Scientist: How does a binder grip a surface made largely of charged and polar side chains, exposed backbone and a few small hydrophobic groups, when water competes for every hydrogen bond? That is the problem at this site on a YciI-like protein from Salegentibacter, and our binder is a nanobody.

The target sequence is: MNYFILKYSLIPTYMEERGKYRDEHLKLAKDYAERGLLVIGGALADPADEAILVFKTESEKEVAEFARKDPYVQNGLIAKTEIRKWNVVIGNCFEG

The starting nanobody is: QVQLQESGGGLVQAGGSLRLSCAASGITSNDRPWAWYRQTPGKQRERIAIINLEGKITYVDSVKGRFTISRDDAKNTMYLQMNSLIPEDTAVYYCNLFRIRRGSSENFWGRGTQVTVSS

Structure prediction before any mutation:
């Protein structure tokens, strides 16, 4: 198991448009969290121009699959994604 | 190399119809979002219609009921049927494909096709 960061760059109208897709997005995110794959996720504040999602998965493939299924991505609310492996050293939320 | 090419734009009178095409090469489009955007001078590009990998289609309110997005997977081509055109639909129309990948995602854009609706 490895840690990965999925970073979303949000479109300027994200806060206005997300309401239509938010329930489906959160359902997907909660499913991944219940399966132990999504550790923590959220949008940055002031401005809300990026979201950071941390995954604990065997490979980047599971992270890419999450992004492909994400209603936010499928409906054009995400201008860019980045998926990178994260060498986690310190934290209260992991065993490692 | 990936290329998107729009066609079908032109001049049309209000109330008329146009059908835009976007041909993709160097990429299969069946597993990623494929969208139409439009842009008027001095404004940001507006996403107006999108079709996702599951075939779900979403429109912005200003075109809903008048425009229809569709795809032909055999030709790797997306279409925008534009009916009941009004002068406010005048813009450059762009097609877009969004590809998820390891590392940074990719956005592919066509060069655009001008649509002009005369009153």
């Amino acid at each position: 198991m490895n840690y990965f960061i999925l970073k979303y760059s949000l479109i300027p109208t994200y806060m206005e448009e997300r309401g239509k897709y938010r329930d489906e997005h959160l359902k997907l995110a909660k499913d991944y969290a219940e399966r132990g794959l999504l550790v923590i996720g959220g949008a940055l504040a002031d401005p809300a121009d990026e979201a950071i999602l941390v995954f604990k998965t065997e490979s980047e493939k599971e992270v890419a699959e999450f992004a492909r299924k994400d209603p936010y991505v499928q409906n054009g609310l995400i201008a860019k994604t980045e998926i990178r492996k994260w060498n986690v050293v310190i934290g209260n939320c992991f065993e490692g | 190399q990936v290329q998107l090419q729009e066609s079908g734009g032109g001049l049309v009178q209000a109330g008329g119809s146009l059908r835009l095409s976007c041909a993709a090469s160097g990429i299969t489009s069946n597993d990623r979002p494929w969208a139409w955007y439009r842009q008027t001078p001095g404004k940001q590009r507006e996403r107006i219609a999108i079709i996702n990998l599951e075939g779900k289609i979403t429109y912005v309110d200003s075109v809903k009921g008048r425009f229809t997005i569709s795809r032909d997977d055999a030709k790797n081509t997306m279409y925008l049927q534009m009916n009941s055109l009004i002068p406010e639909d005048t813009a450059v129309y762009y097609c877009n494909l969004f590809r998820i990948r390891r590392g940074s995602s990719e956005n592919f854009w066509g060069r655009g096709t001008q649509v002009t609706v005369s009153s």

Colleague: All structures and binding effects here are computed predictions, with no experimental measurement behind them. Numbering runs sequentially along each chain, without an antibody scheme.

The nanobody's CDR3 lies along the target strand from Ala79 to Ile83 and reaches the helical residues Ala64, Arg68 and Val73. CDR1 and CDR2 meet the target's Gln74 and Asn75, while framework Arg47 forms a salt bridge with the target's Glu17. Each trial makes substitutions in the running best, initially this design, and is compared with it.

Scientist: Take P33V. In CDR1, Pro33 rests against the target's Gln74. What does valine do?

Colleague: It scores far below the start, with no reliable binding pose. Proline restricts the backbone, so it may help hold this loop in shape.

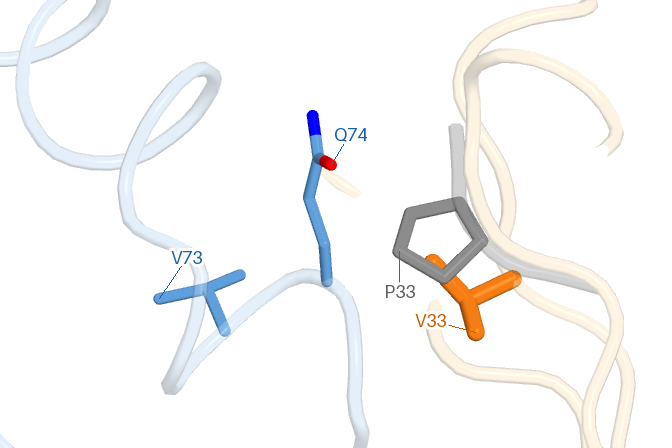
P33V near the target's Val73 and Gln74, with the old side chain gray, the new one orange and target residues blue. Dashes in these pictures mark polar contacts in a single prediction; only those that persist from model to model count as bonds in the text.

Scientist: What about P33V/E54L? Besides changing the proline beside the target's Gln74, it replaces CDR2's Glu54, which has no consistent contact.

Colleague: The pair comes out behind in the prediction. The nanobody binds differently, with Val33 grazing the target's Ala79 and Leu54 against its Lys80. Those contacts apparently do not compensate for leaving the original arrangement.

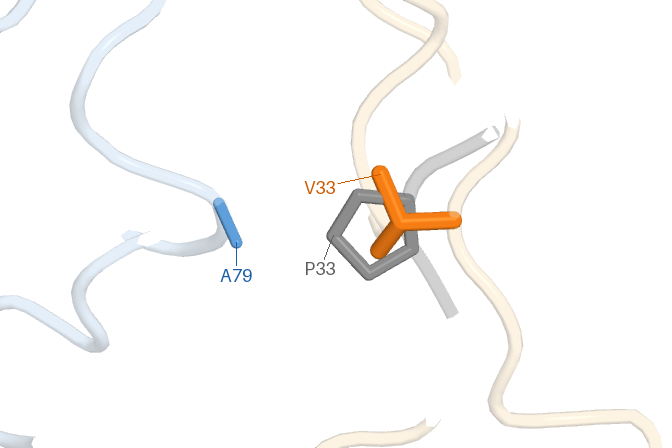
P33V near the target's Ala79, with the old binder laid onto the new pose.

Scientist: And I50Q/I100M? CDR2's Ile50 touches the target's Asn75, and CDR3's Ile100 nestles among its Ala64, Ala67, Arg68, Val73 and Thr81.

Colleague: That is predicted to be strongly deleterious, and the pose is uncertain. Two branched hydrophobic side chains give way to more flexible ones, one of them polar. Either could be responsible.

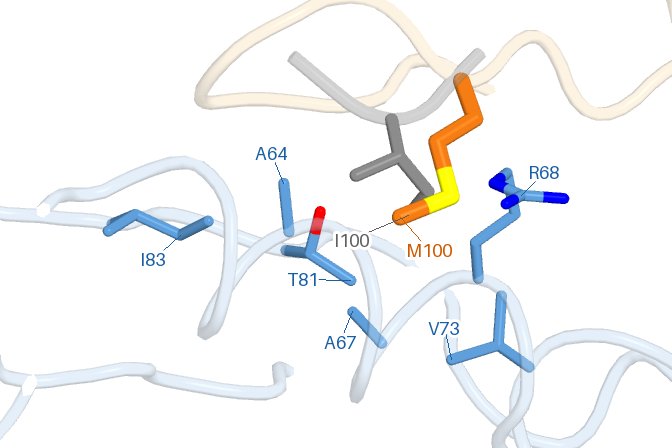
I100M among the target's Ala64, Ala67, Arg68, Val73, Thr81 and Ile83.

Scientist: How does P33T fare, putting a hydroxyl where proline meets the target's Gln74?

Colleague: It is far inferior by the score, without a dependable pose. Threonine resembles valine in shape, and in this starting design neither seems able to stand in for the proline ring.

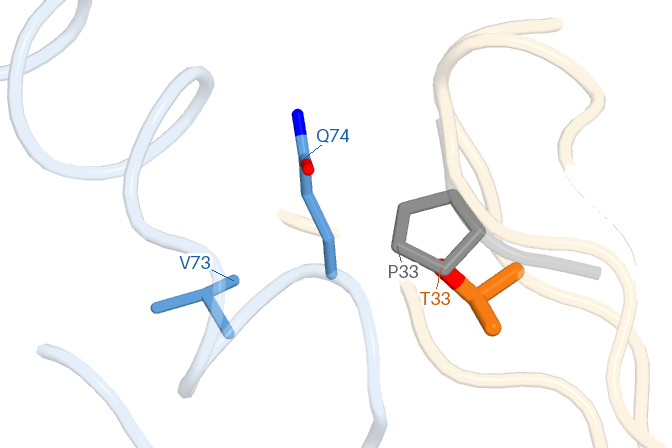
P33T beside the target's Val73 and Gln74.

Scientist: Consider I50D/N107E. Ile50 lies against the target's Asn75, while CDR3's Asn107 hydrogen-bonds to the backbone of its Ala79.

Colleague: The variant comes out far behind, and no placement is convincing. Carboxylates are costly to strip of water, and glutamate cannot donate a hydrogen bond as asparagine can, but the two effects are not separated.

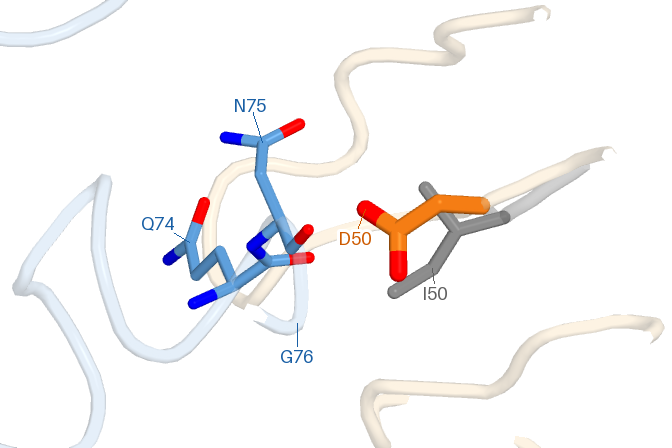
I50D near the target's Gln74, Asn75 and Gly76, with the variant laid onto the earlier pose.

Scientist: Then N52T/F98V? CDR2's Asn52 touches the target's Gln74, and CDR3's Phe98 covers its Val73, Ala79, Lys80 and Thr81.

Colleague: This scores far below the running best. The pose changes, Thr52 meets the target's Ala79, and Val98 finds no lasting partner. Losing the broad aromatic surface is a plausible cause, though Thr52 may contribute.

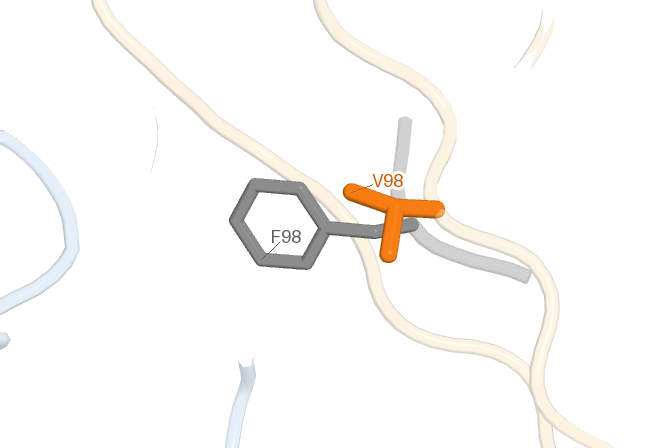
F98V, with the old binder laid onto the new pose and no target residue close enough to draw.

Scientist: What happens with G103R/S104D in CDR3? Gly103 makes a backbone-to-backbone hydrogen bond with the target's Ile83, and Ser104 hydrogen-bonds to its Glu82.

Colleague: The pair is predicted to be beneficial and becomes the running best. Arg103 keeps the backbone bond and adds a salt bridge to the target's Glu60, while Asp104 only brushes Thr81 and Glu82. The binder's Ser105 gains a hydrogen bond to the target's Thr81, which Phe98 no longer touches. The charge pairing is an attractive explanation, but neither substitution is tested alone.

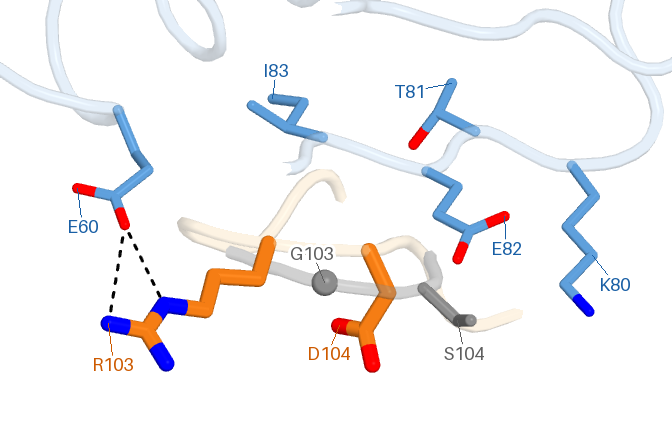
G103R/S104D with the target's Glu60, Lys80, Thr81, Glu82 and Ile83.

Scientist: What of S105A? Ser105 sits against the target's Thr81 and hydrogen-bonds to it through both backbone and side chain.

Colleague: Alanine is far inferior by the score and yields no trustworthy pose. Only a hydroxyl is removed, which suggests that this group helps fasten CDR3 to the strand.

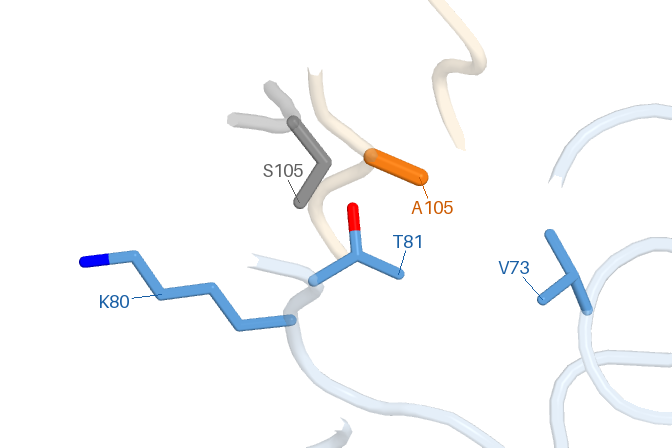
S105A near the target's Val73, Lys80 and Thr81.

Scientist: And E54L alone, where the glutamate still has no regular partner on the target?

Colleague: It comes out far behind, with the binding mode unresolved. The contacts do not explain why.

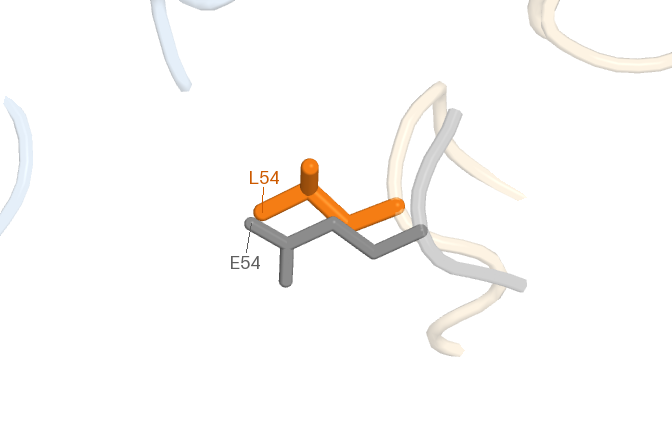
E54L, with the variant laid onto the earlier pose and no target residue close enough to draw.

Scientist: Take I100F/D104G. Ile100 contacts the target's Ala64, Ala67, Arg68 and Val73, and Asp104 skims its Thr81 and Glu82.

Colleague: The prediction is strongly deleterious, and no firm pose emerges. Phenylalanine may be too bulky for that helical surface, or glycine may loosen the loop.

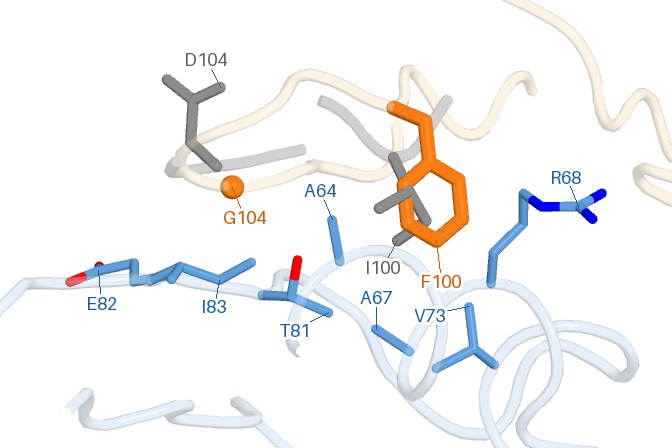
I100F/D104G with the target's Ala64, Ala67, Arg68, Val73, Thr81, Glu82 and Ile83.

Scientist: How about N107Y, replacing the amide that bonds to the backbone of the target's Ala79?

Colleague: Tyrosine scores far below asparagine, and its complex cannot be placed with confidence. A long ring probably cannot reproduce that short-reach hydrogen bond.

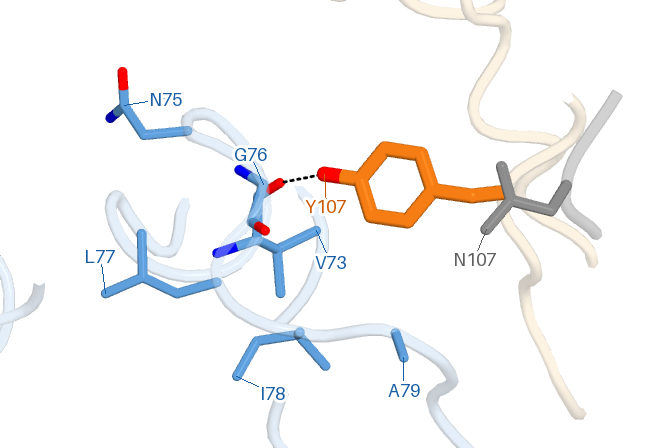
N107Y near the target's Val73 and Asn75 through Ala79.

Scientist: And D104V, given that Asp104 makes only glancing contact with the target's Thr81 and Glu82?

Colleague: It is far inferior by the score. Val104 leans on the target's Lys80, and contacts shift widely. The binder's Asn52 and Asn107 gain hydrogen bonds, but Leu53 loses its backbone bond to the target's Gln74, Arg47 stops resting on Gly76, and Ile100 leaves Ala64. Position 104 may therefore influence how the whole nanobody sits.

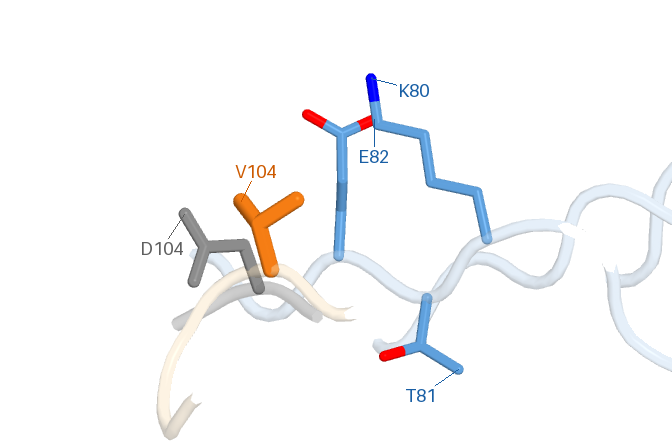
D104V beside the target's Lys80, Thr81 and Glu82.

Scientist: What about R103S/D104Q? Arg103 holds the target's Glu60 and the backbone of Ile83, while Asp104 lies lightly by its Thr81 and Glu82.

Colleague: That comes out behind in the prediction. Ser103 retains the backbone bond without the salt bridge, and Gln104 touches the target's Lys80 and Glu82. Phe98 regains the target's Thr81, but Ser105 loses a bond to it and Ile100 leaves Val73. This fits a useful salt bridge without isolating it.

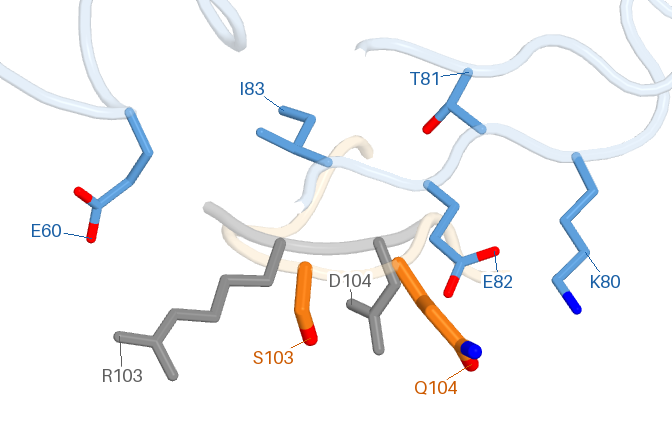
R103S/D104Q with the target's Glu60, Lys80, Thr81, Glu82 and Ile83.

Scientist: Now P33V/I100L. Pro33 meets the target's Gln74, and Ile100 its Ala64, Ala67, Arg68 and Val73. How does that compare?

Colleague: It is superior by the score, so both substitutions join the running best. Val33 grazes the target's Val73, Gln74 and Gly76, and Leu100 settles against Arg68 and Val73. The binder's Asp31 gains a salt bridge to that arginine, and the backbone of Asp104 bonds to the target's Thr81. Leu53 swaps its hydrogen bond to Gln74 for packing.

The loops may be seated more favorably, though neither substitution can claim the credit. Proline is evidently dispensable in this setting.

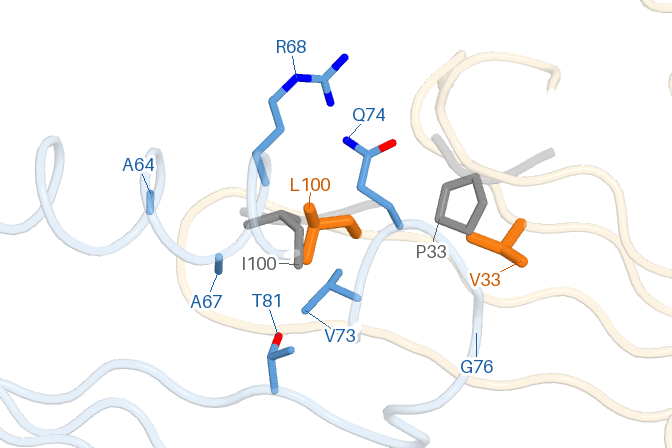
I100L/P33V with the target's Ala64, Ala67, Arg68, Val73, Gln74, Gly76 and Thr81.

Scientist: And F98M/D104S? Phe98 now covers the target's Val73 and Ala79, and Asp104 has that backbone bond to its Thr81.

Colleague: Together they are predicted to be strongly deleterious. Met98 reaches only Val73, and Ser104 just brushes Thr81 and Glu82. Both positions lose some hold on the strand, so either may account for the drop.

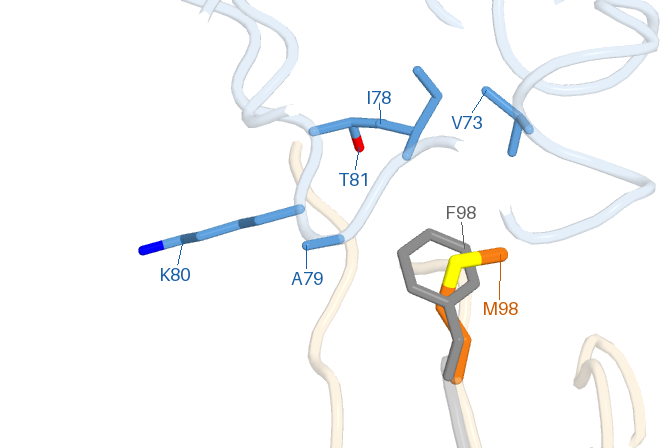
F98M near the target's Val73, Ile78, Ala79, Lys80 and Thr81.

Scientist: What does N107Y do in this background, where Asn107 still bonds to the backbone of the target's Ala79?

Colleague: It scores far below the running best. Tyr107 hydrogen-bonds to the backbone of the target's Gly76 and Ile78 and lies against both and Ala79, but Asp104 loses its bond to Thr81. The ring may gain its contacts by disturbing the loop's alignment with the strand.

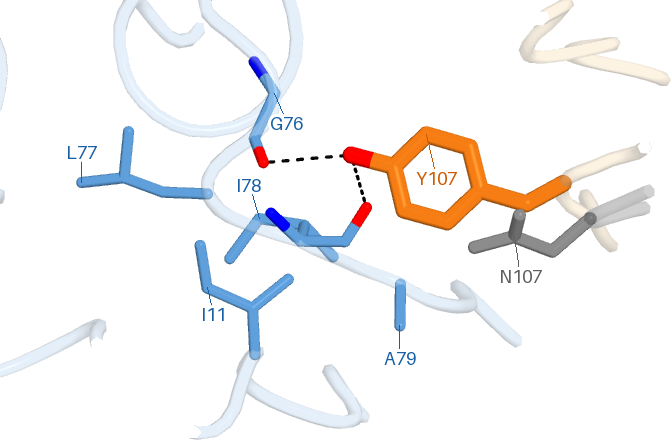
N107Y with the target's Ile11, Gly76, Leu77, Ile78 and Ala79.

Scientist: And E54L in this background? Glu54 now rests against the target's Gln74.

Colleague: Leucine comes out ahead and is carried forward. It keeps the Gln74 contact, and framework Gln44 gains one with the target's Thr13. With position 54 now at the interface, an uncharged side chain may be cheaper to bury. That could explain why the same substitution fares badly when it has no partner.

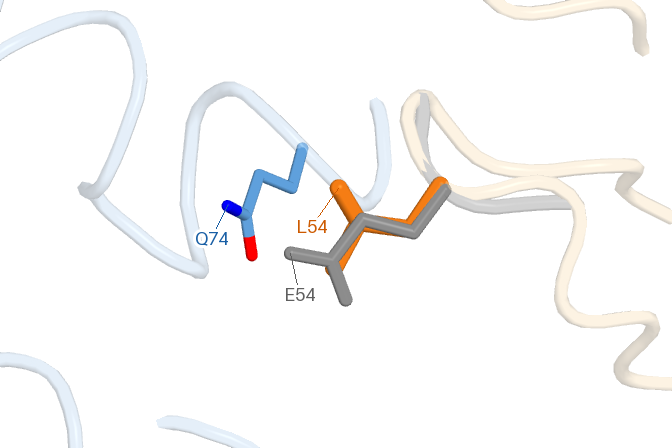
E54L beside the target's Gln74.

Scientist: How does L100V compare, with Leu100 lying against the target's Arg68 and Val73?

Colleague: Valine is far inferior by the score. It scarcely reaches either residue, and the binder's Asp104 and Ser105 each lose a hydrogen bond to the target's Thr81. Phe98 picks up the target's Ile78, and Asn107 bonds to Ala79 through its own backbone instead. The shorter side chain seems to let CDR3 slip.

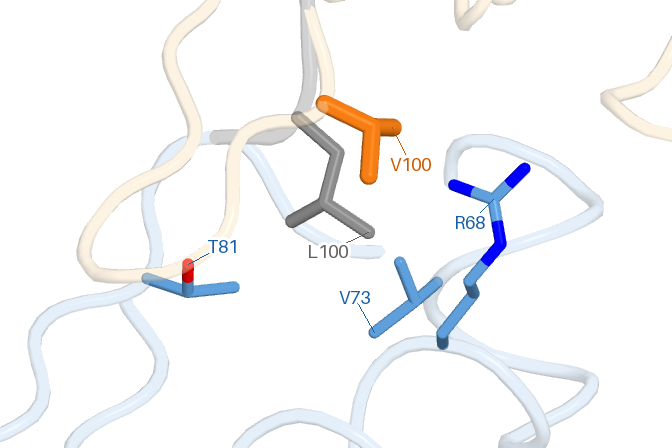
L100V near the target's Arg68, Val73 and Thr81.

Scientist: What about L54D, putting a short acid where leucine touches the target's Gln74?

Colleague: It scores below the running best, despite forming a salt bridge with the target's Arg68 and a hydrogen bond with Gln74. The binder's Asn52 moves from Asn75 to Gln74, Leu53 meets Arg68, and Gln44 leaves Thr13. The new polar bonds may not repay that rearrangement and the cost of shedding water.

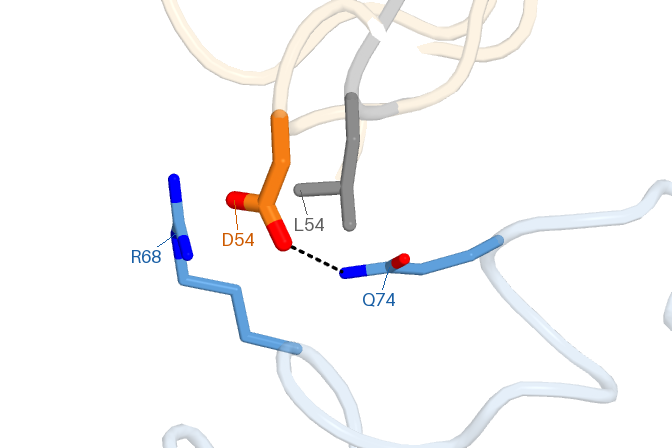
L54D with the target's Arg68 and Gln74.

Scientist: Which design is the best overall?

Colleague: The one carrying P33V/E54L/I100L/G103R/S104D. It scores far above the start, and its interface is predicted with confidence.

Its sequence is: QVQLQESGGGLVQAGGSLRLSCAASGITSNDRVWAWYRQTPGKQRERIAIINLLGKITYVDSVKGRFTISRDDAKNTMYLQMNSLIPEDTAVYYCNLFRLRRRDSENFWGRGTQVTVSS

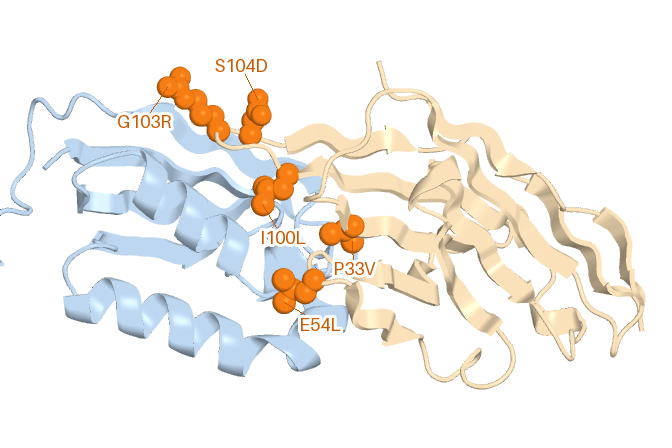
The whole final complex, with the target pale blue, the binder pale orange and side chains that differ from the start as orange spheres.

Scientist: So what does this target want from a binder?

Colleague: The predictions favor a CDR3 hydrogen-bonded along the target's exposed strand, with Arg103 at Ile83, Asp104 and Ser105 at Thr81, and Asn107 at Ala79. They favor a hydroxyl at 105 and a compact amide at 107. Beside these, the binder's Phe98 and Leu100 cover the target's Val73, suggesting an aromatic ring at 98 and an aliphatic side chain longer than valine at 100.

Around that core, the binder's Asp31, Arg47 and Arg103 pair with the target's Arg68, Glu17 and Glu60, respectively. In CDR2, Asn52 bonds to the target's Asn75, while Leu53 and Leu54 lie against Gln74. Leucine is favored over either acid at 54, but only once that position reaches the target.

The predictions discourage alanine at 105, tyrosine at 107, and valine at 100 or 104. Polar replacements for Ile50 also look unpromising, although they appear only in pairs. Above all, they argue against adding a contact at the expense of the strand hydrogen bonds, or assuming that a substitution at 33 or 54 behaves alike in every background.